# Shaping a nanobody against a bacterial DUF3126 domain

A tyrosine on one strand of the target, a bacterial DUF3126 domain-containing protein, offers a binder both an aromatic ring and a hydroxyl group. Around it lie charged side chains and a hydrophobic stretch running into a helix. Every structure and binding outcome here comes from computation, and none from measurement.

Target sequence: MSQAQAKLKMTGEESSKIQKFLEKTLKTPGLALRARPQAADSVEVLVNGEYVGLIHKDLDEGETSYIFTMTILDIDLDE

Starting nanobody: QVQLVESGGGLVQPGRSLRLSCAASGYSISYLAMAWYRQAPGKQRELVASIFEDGIIKYADSVKGRFTISRDNGKNTVYLQMNSLKPEDTAVYYCNVNGGRYWGQGTQVTVSS

The predicted pose of the binder on its target:
Amino acid sequence: MSQAQAKLKMTGEESSKIQKFLEKTLKTPGLALRARPQAADSVEVLVNGEYVGLIHKDLDEGETSYIFTMTILDIDLDE
Amino acid sequence: QVQLVESGGGLVQPGRSLRLSCAASGYSISYLAMAWYRQAPGKQRELVASIFEDGIIKYADSVKGRFTISRDNGKNTVYLQMNSLKPEDTAVYYCNVNGGRYWGQGTQVTVSS
């Protein structure tokens, strides 16, 4: 693991803070984050046990951010 | 309406190989997590392999080193290469999008001497 990759590792403390932020912001108490040891710069996002997307840690010129990506299919919009 | 169509199953002897295909229609799989599940008679469906939208792959412990999941976005298809097949791999195999509620009819894999 390179030093750059080590800086991108998502720590348990970071994951806990991100989870609390998302639960509060999205008002979604069933939200959970699941670690990926083979891709430690990311975590899986689950809602009530169902996979909904990924969060990747990003480091750009010393600035850290976390990018949540969730794909919504056109069929998901049919109610 | 969208569909997932599994194919490539069959009856094979232990130690042989099969390659399963899962063709998606109605949407692109490029930005989706895709997975293979299997269900043996009288058992619950179990996750076999996943390939995530960022390319990360997971396998069930029972198939590690024997099965390989892959994706061809140009053909909108996910594959499961199953090597060194064992009788306990006998099941109906389903592909699935993001662990969702849509299940195709599956493809039967039977490993028997």
């Amino acid at each position: 693991m390179s030093q750059a990759q080590a800086k991108l590792k998502m720590t348990g403390e970071e994951s806990s803070k991100i989870q609390k932020f998302l639960e509060k912001t999205l008002k979604t108490p069933g939200l959970a984050l699941r670690a990926r040891p083979q891709a430690a710069d990311s975590v899986e996002v689950l809602v009530n046990g169902e996979y909904v997307g990924l969060i990747h840690k990003d480091l750009d010129e010393g600035e850290t951010s976390y990018i949540f990506t969730m794909t919504i299919l056109d069929i998901d919009l049919d109610e | 309406q969208v569909q997932l169509v599994e194919s490539g199953g069959g009856l094979v002897q232990p130690g042989r190989s099969l390659r399963l295909s899962c063709a998606a229609s109605g949407y692109s799989i490029s930005y989706l997590a895709m997975a293979w599940y299997r269900q043996a008679p009288g058992k619950q469906r179990e996750l076999v392999a996943s390939i995530f939208e960022d390319g990360i792959i997971k396998y069930a412990d029972s198939v590690k080193g024997r099965f390989t999941i892959s994706r061809d976005n140009g053909k909108n298809t996910v594959y499961l290469q199953m090597n060194s097949l064992k009788p306990e791999d006998t099941a109906v195999y389903y592909c699935n999008v993001n662990g969702g509620r849509y299940w195709g009819q599956g493809t039967q894999v039977t490993v028997s001497s």

Residues are numbered sequentially along each chain, without antibody conventions. All changes are in the binder, and each variant is compared with the template, the best design so far.

## 1. Val97Arg/Gly99Phe

In the starting CDR3, Val97 only grazes target Leu73, and Gly99 hardly reaches target Glu50. Changing both likely favors complex formation, and this variant becomes the template.

Arg97 lies against target Leu73 and forms a salt bridge with Asp76, while Phe99 covers target Glu50, Val52 and Met70. Binder Tyr27 also reaches target Ile75. Longer side chains appear to fill unused space, though their contributions cannot be separated.

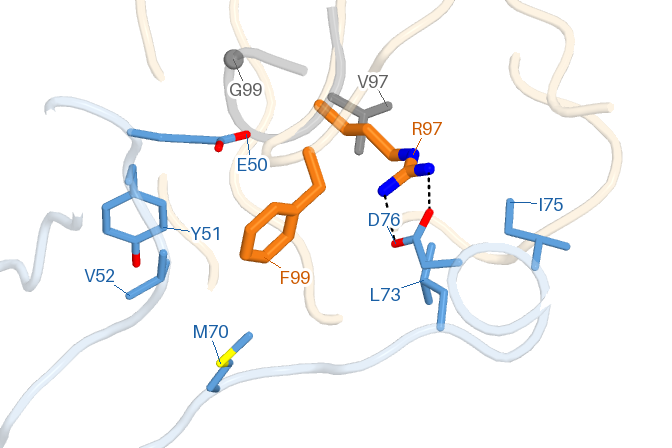
Val97Arg/Gly99Phe near target Glu50, Val52, Met70, Leu73 and Asp76, with the old binder laid onto the new pose, old side chains gray, new ones orange and target residues blue. Throughout, dashed lines are the polar contacts of just the one model drawn; some don't hold up in repeat predictions, and the text doesn't count them.

## 2. Glu53Phe/Asn98Val

Glu53, in CDR2, hydrogen-bonds to target Tyr51 and rests against it and Leu54. Asn98 touches the same tyrosine. With both replaced, binding is expected to fall far below the template's.

No reliable pose emerges. Phenylalanine cannot supply glutamate's hydrogen bond, which may be part of the cost.

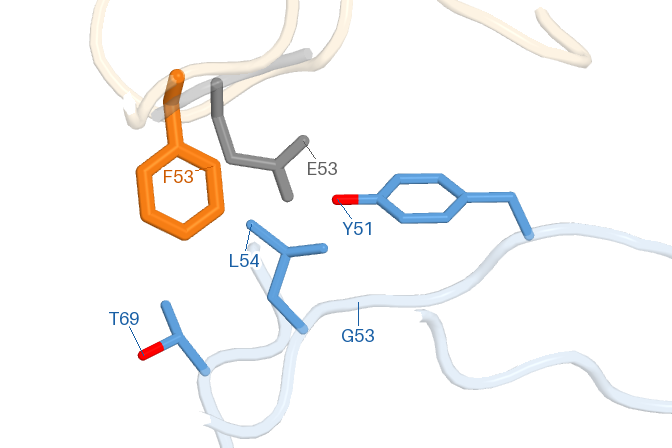
Glu53Phe beside target Tyr51, Leu54 and Thr69.

## 3. Asp54Lys/Arg101Gln

Asp54 forms a salt bridge with target Arg36, hydrogen-bonds to His56 and packs against Leu54 and His56. Arg101 has no stable target partner. Predicted binding drops sharply.

The binder cannot be placed with confidence. The charge reversal is the likelier cause, since it would set a lysine beside the target's arginine.

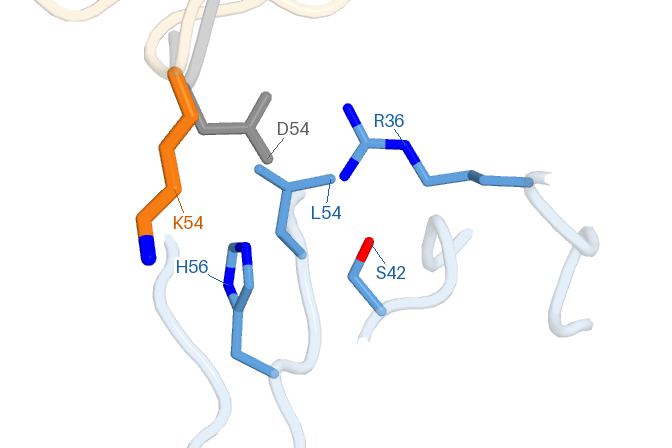
Asp54Lys, laid onto the earlier pose, near target Arg36, Leu54 and His56.

## 4. Asp54Glu/Phe99Met

Here the aspartate paired with target Arg36 and His56 lengthens, and the ring over target Glu50, Val52 and Met70 becomes a flexible chain. The prediction is for much weaker binding.

Again the pose is uncertain. Although charge and hydrophobic character are conserved, exact reach and shape may matter at one or both positions.

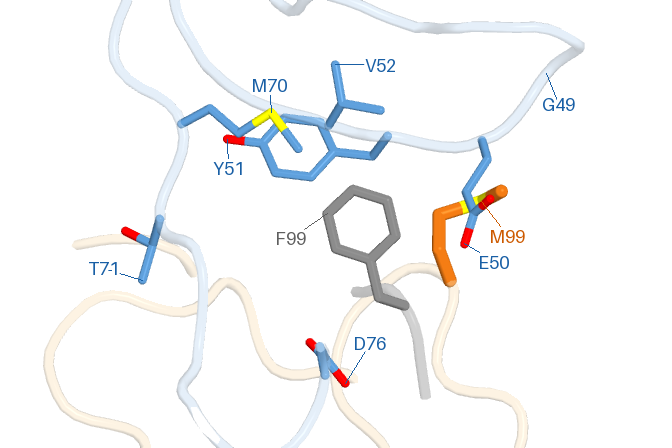
Phe99Met, laid onto the earlier pose, near target Glu50, Val52 and Met70.

## 5. Glu53Arg/Lys58Tyr

Glu53 engages target Tyr51 and Leu54. Lys58 makes a salt bridge with target Glu44, close to the like-charged Arg34. Against the template, this variant is computed to be far worse.

There is no dependable structure to inspect, but the changes remove the carboxylate facing target Tyr51 and the charge paired with Glu44. Either loss could matter.

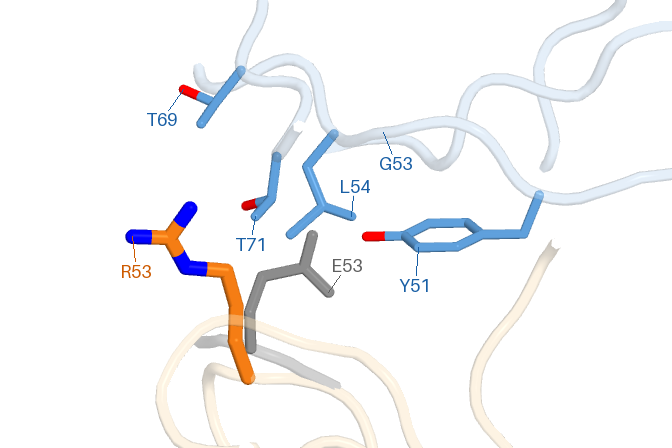
Glu53Arg near target Tyr51, Leu54 and Thr71.

## 6. Phe52Thr/Asn98Ala

Phe52 lies against target Glu44 and Tyr51, and Asn98 also meets Tyr51. Shrinking both likely disfavors complex formation, and strongly.

Thr52 hydrogen-bonds to target Arg36 and still touches Tyr51, while Ala98 contacts target Glu50 and Tyr51. Binder Ile56 reaches target Gln38, but Asp54 loses target Leu54 and His56. The new contacts seem a poor exchange for the ring and the seating of CDR2.

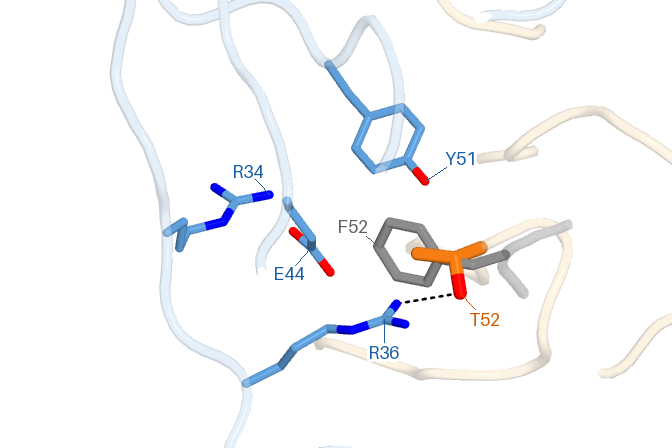
Phe52Thr among target Arg34, Arg36, Glu44 and Tyr51.

## 7. Phe52Val/Ile56Asn

Phe52 covers target Glu44 and Tyr51, while Ile56 rests on the target loop at Arg36 and Ala39. With valine and asparagine in their places, binding is expected to decrease steeply.

The model settles on no trustworthy arrangement. Both changes reduce nonpolar surface, plausibly leaving CDR2 too little to pack with.

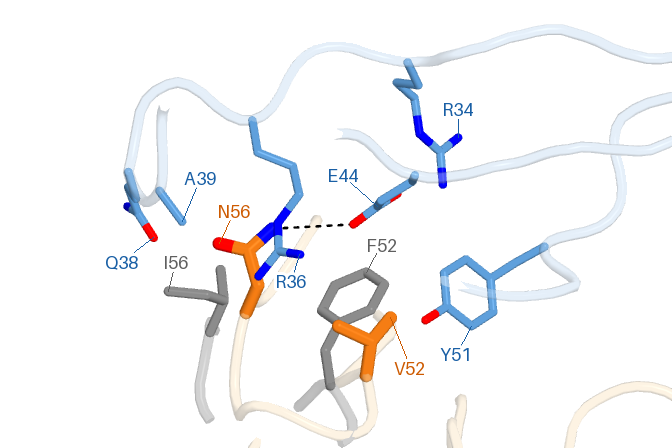
Phe52Val/Ile56Asn near target Arg36, Ala39, Glu44 and Tyr51.

## 8. Leu32Phe/Phe99Ile

Leu32, in CDR1, touches target Thr71 and Leu73, and Phe99 spans target Glu50, Val52 and Met70. Modelled binding goes down.

Phe32 keeps the leucine's partners, but Ile99 falls short of target Met70. Binder Asn98 gains a hydrogen bond to the target Tyr51 backbone, while those to target Thr71 and His56 disappear, as does binder Tyr27's contact with target Ile75. The altered shapes may unsettle the wider fit.

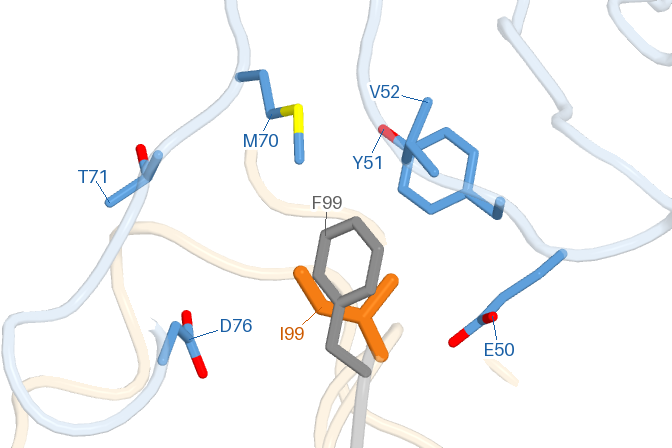
Phe99Ile near target Glu50, Val52 and Met70.

## 9. Phe52Ile/Asp54Gln

These changes replace the ring against target Glu44 and Tyr51 and the acid that engages target Arg36 and His56. Predicted binding is far lower.

No pose is convincing. Glutamine cannot form the salt bridge and isoleucine lacks a flat face, so both are plausible contributors.

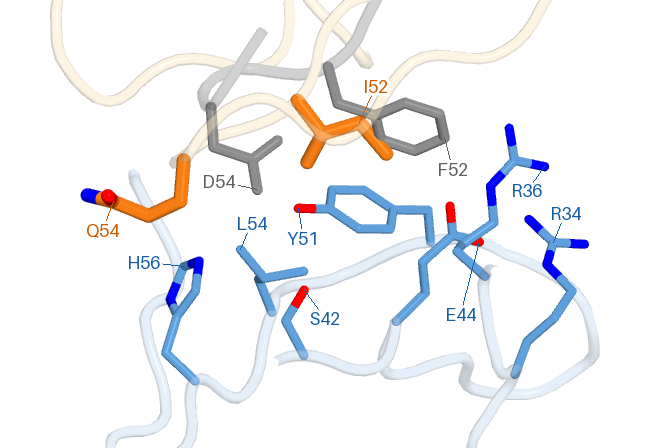
Phe52Ile/Asp54Gln near target Arg36, Glu44, Tyr51 and His56.

## 10. Glu53Val/Asn98Gln

Both original residues touch target Tyr51, with Glu53 adding a hydrogen bond to it and contact with target Leu54. The computed result is worse than the template.

Gln98 still meets the tyrosine, whereas Val53 makes no lasting contact. The loss at position 53 is the more natural explanation.

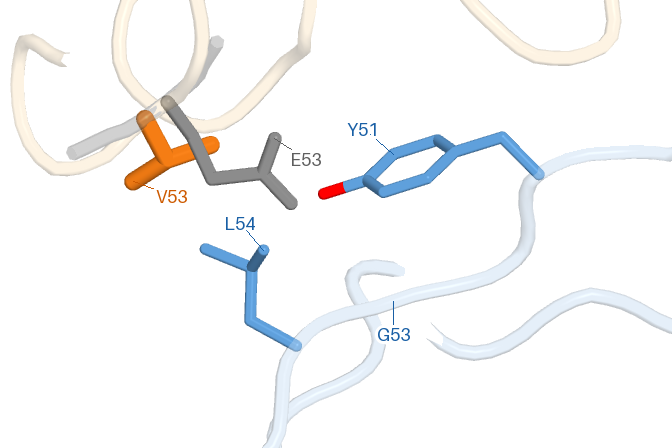
Glu53Val beside target Tyr51 and Leu54.

## 11. Glu53Gln/Arg97Val

The glutamate at target Tyr51 becomes an amide, and Arg97, which meets target Leu73 and Asp76, reverts to valine. The pair likely disfavors complex formation.

Gln53 keeps the hydrogen bond and touches target Leu54, but no longer packs on Tyr51. Val97 has no steady partner. Binder Arg101 and Tyr102 take up target Asp76, with Tyr102 also on Ile75, apparently without making up the difference.

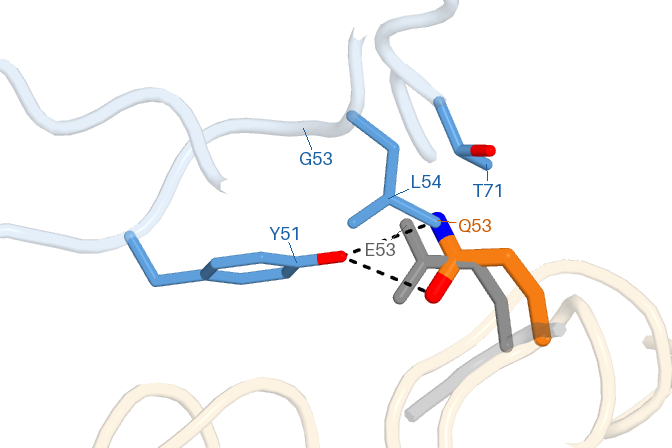
Glu53Gln near target Tyr51, Leu54 and Thr71.

## 12. Phe52Lys/Lys58Asp

Both original residues meet target Glu44, Phe52 by packing and Lys58 by a salt bridge. With these changes, binding is expected to decrease relative to the template.

Lys52 takes over the salt bridge and touches target Tyr51, but sits near target Arg34, while Asp58 faces the like-charged Glu44. Despite new contacts with target Gln38 and the Tyr51 backbone, binder Asp54 loses target His56. Repulsion and a shifted loop may both contribute.

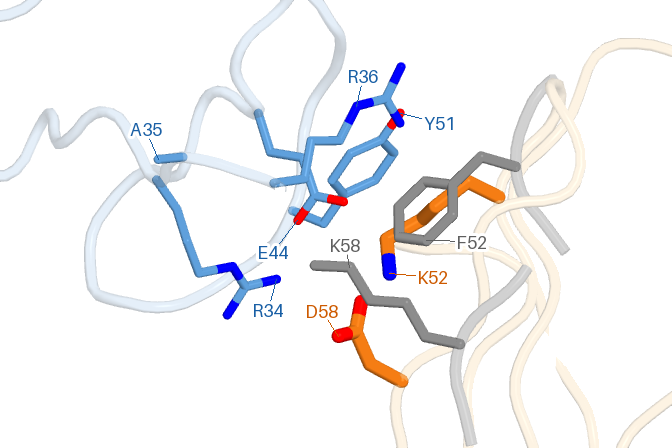
Phe52Lys/Lys58Asp near target Arg34, Glu44 and Tyr51.

## 13. Ile56Tyr/Asn98Gln

Ile56 contacts target Arg36 and Ala39, and Asn98 contacts target Tyr51. Modelled binding goes up, and both changes enter the template.

Tyr56 spreads across target Arg36, Gln38 and Ala39 and hydrogen-bonds to the Gln38 backbone. Gln98 keeps the same partner as before. Broader coverage of the loop is a reasonable explanation, although neither change is tested alone.

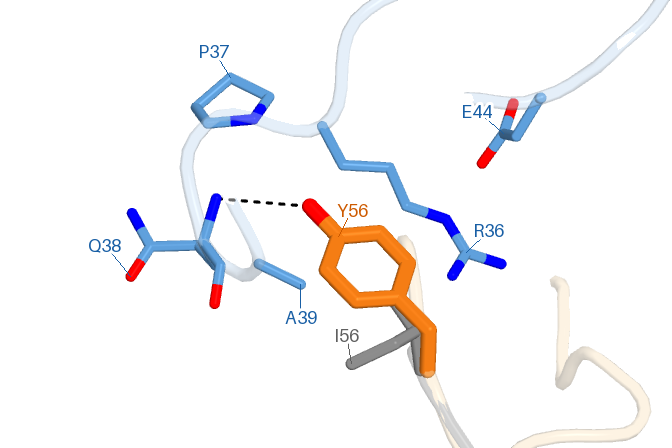
Ile56Tyr beside target Arg36, Gln38 and Ala39.

## 14. Glu53Arg/Phe99Gly

Arginine replaces the glutamate on target Tyr51 and Leu54, and the ring over target Glu50, Val52 and Met70 is removed. The prediction is a large fall in binding.

Arg53 hydrogen-bonds to target Thr71 instead, Gly99 scarcely touches target Glu50, and binder Tyr56 loses its bond to target Gln38. Vacating two patches probably outweighs the new bond.

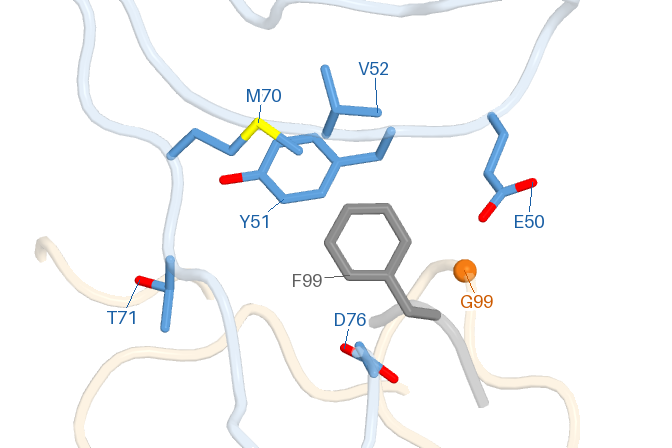
Phe99Gly near target Glu50, Val52 and Met70.

## 15. Ala33Met/Lys58Arg

Ala33 touches target Tyr51, and Lys58 pairs with target Glu44 near Arg34. This variant is computed to bind better and becomes the template.

Met33 stays against the tyrosine. Arg58 keeps the salt bridge, hydrogen-bonds to the target Ala35 backbone and packs on Arg34 despite their shared charge, as flat guanidinium groups can. Binder Tyr56 gives up its bond to target Gln38. Arginine's added contacts, methionine's bulk or both could explain the gain.

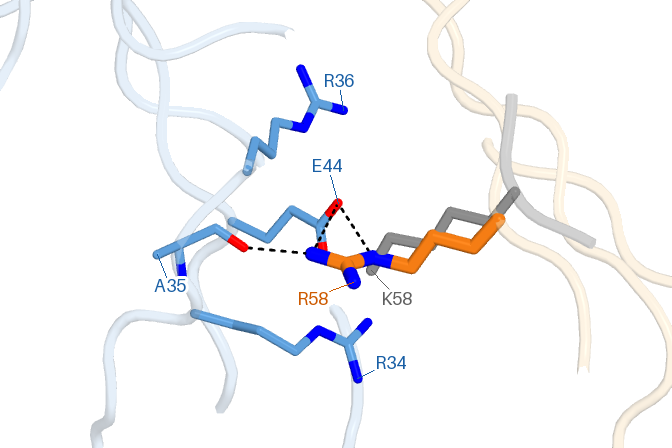
Lys58Arg among target Arg34, Ala35, Arg36 and Glu44.

## 16. Tyr31Trp/Tyr56Phe

Tyr31 packs on target Thr71 and makes a backbone hydrogen bond with it, while Tyr56 covers target Arg36, Gln38 and Ala39. Exchanging these rings likely leaves complex formation about the same, so the template stays.

Trp31 keeps the backbone bond but not the packing, and binder Arg58 now lies near target Arg36. Phe56 covers the same loop, suggesting that the ring matters more than the hydroxyl.

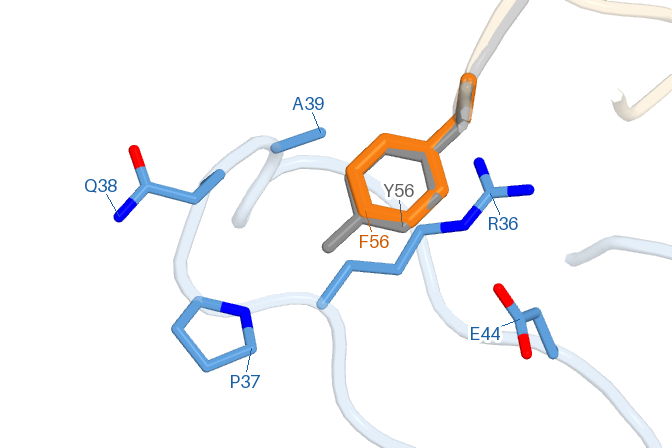
Tyr56Phe beside target Arg36, Gln38 and Ala39.

## 17. Tyr27Leu/Glu53Arg

Tyr27 rests on target Leu73 and Ile75, and Glu53 holds target Tyr51 and Leu54. With both changed, binding is expected to fall well below the template's.

Leu27 only brushes its partners, and Arg53 again turns to target Thr71. Binder Gln98 gains a hydrogen bond to the target Val52 backbone, but Asp54 loses target Leu54 and His56. Both CDR1 and CDR2 appear to loosen.

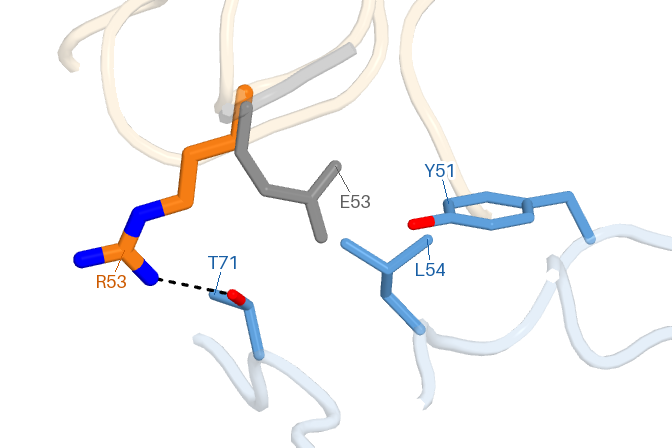
Glu53Arg near target Tyr51, Leu54 and Thr71.

## What this target wants

The best design is variant 15, carrying Ala33Met/Ile56Tyr/Lys58Arg/Val97Arg/Asn98Gln/Gly99Phe. Its interface is confidently modelled, and it is predicted to bind far better than the start.

Final sequence: QVQLVESGGGLVQPGRSLRLSCAASGYSISYLMMAWYRQAPGKQRELVASIFEDGYIRYADSVKGRFTISRDNGKNTVYLQMNSLKPEDTAVYYCNRQFGRYWGQGTQVTVSS

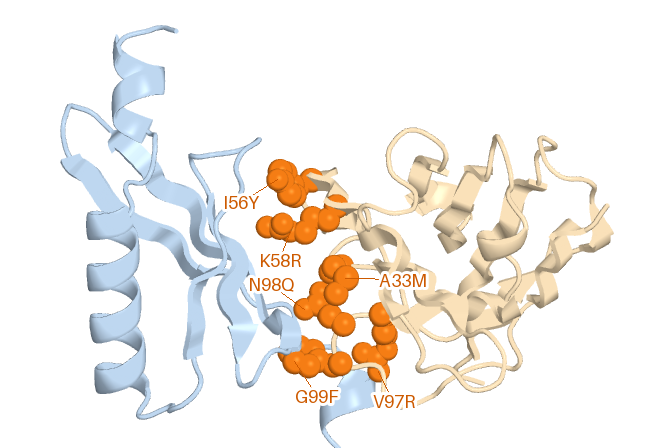
The final complex, with the target pale blue, the binder pale orange and side chains that differ from the start as orange spheres.

The predictions favor surrounding target Tyr51 with binder Met33, Phe52, Glu53 and Gln98, and keeping Asp54 against target Arg36 and His56. Every variant altering position 52, 53 or 54 fares worse, though always with a second change present. The safest reading is a ring at 52, a glutamate at 53 and a short acid at 54.

Around this core, they favor an aromatic residue at 56 for the target's Arg36 to Ala39 loop, arginines at 58 and 97 for target Glu44 and Asp76, and phenylalanine at 99 for target Val52 and Met70. Binder Tyr27, Tyr31 and Leu32, with framework Val2, cover target Thr71, Leu73 and Ile75.

The changes to avoid, on these predictions, are reversing the charge at 53, 54 or 58, removing Arg97, and trading the rings at 27, 52 or 99 for smaller or more flexible side chains.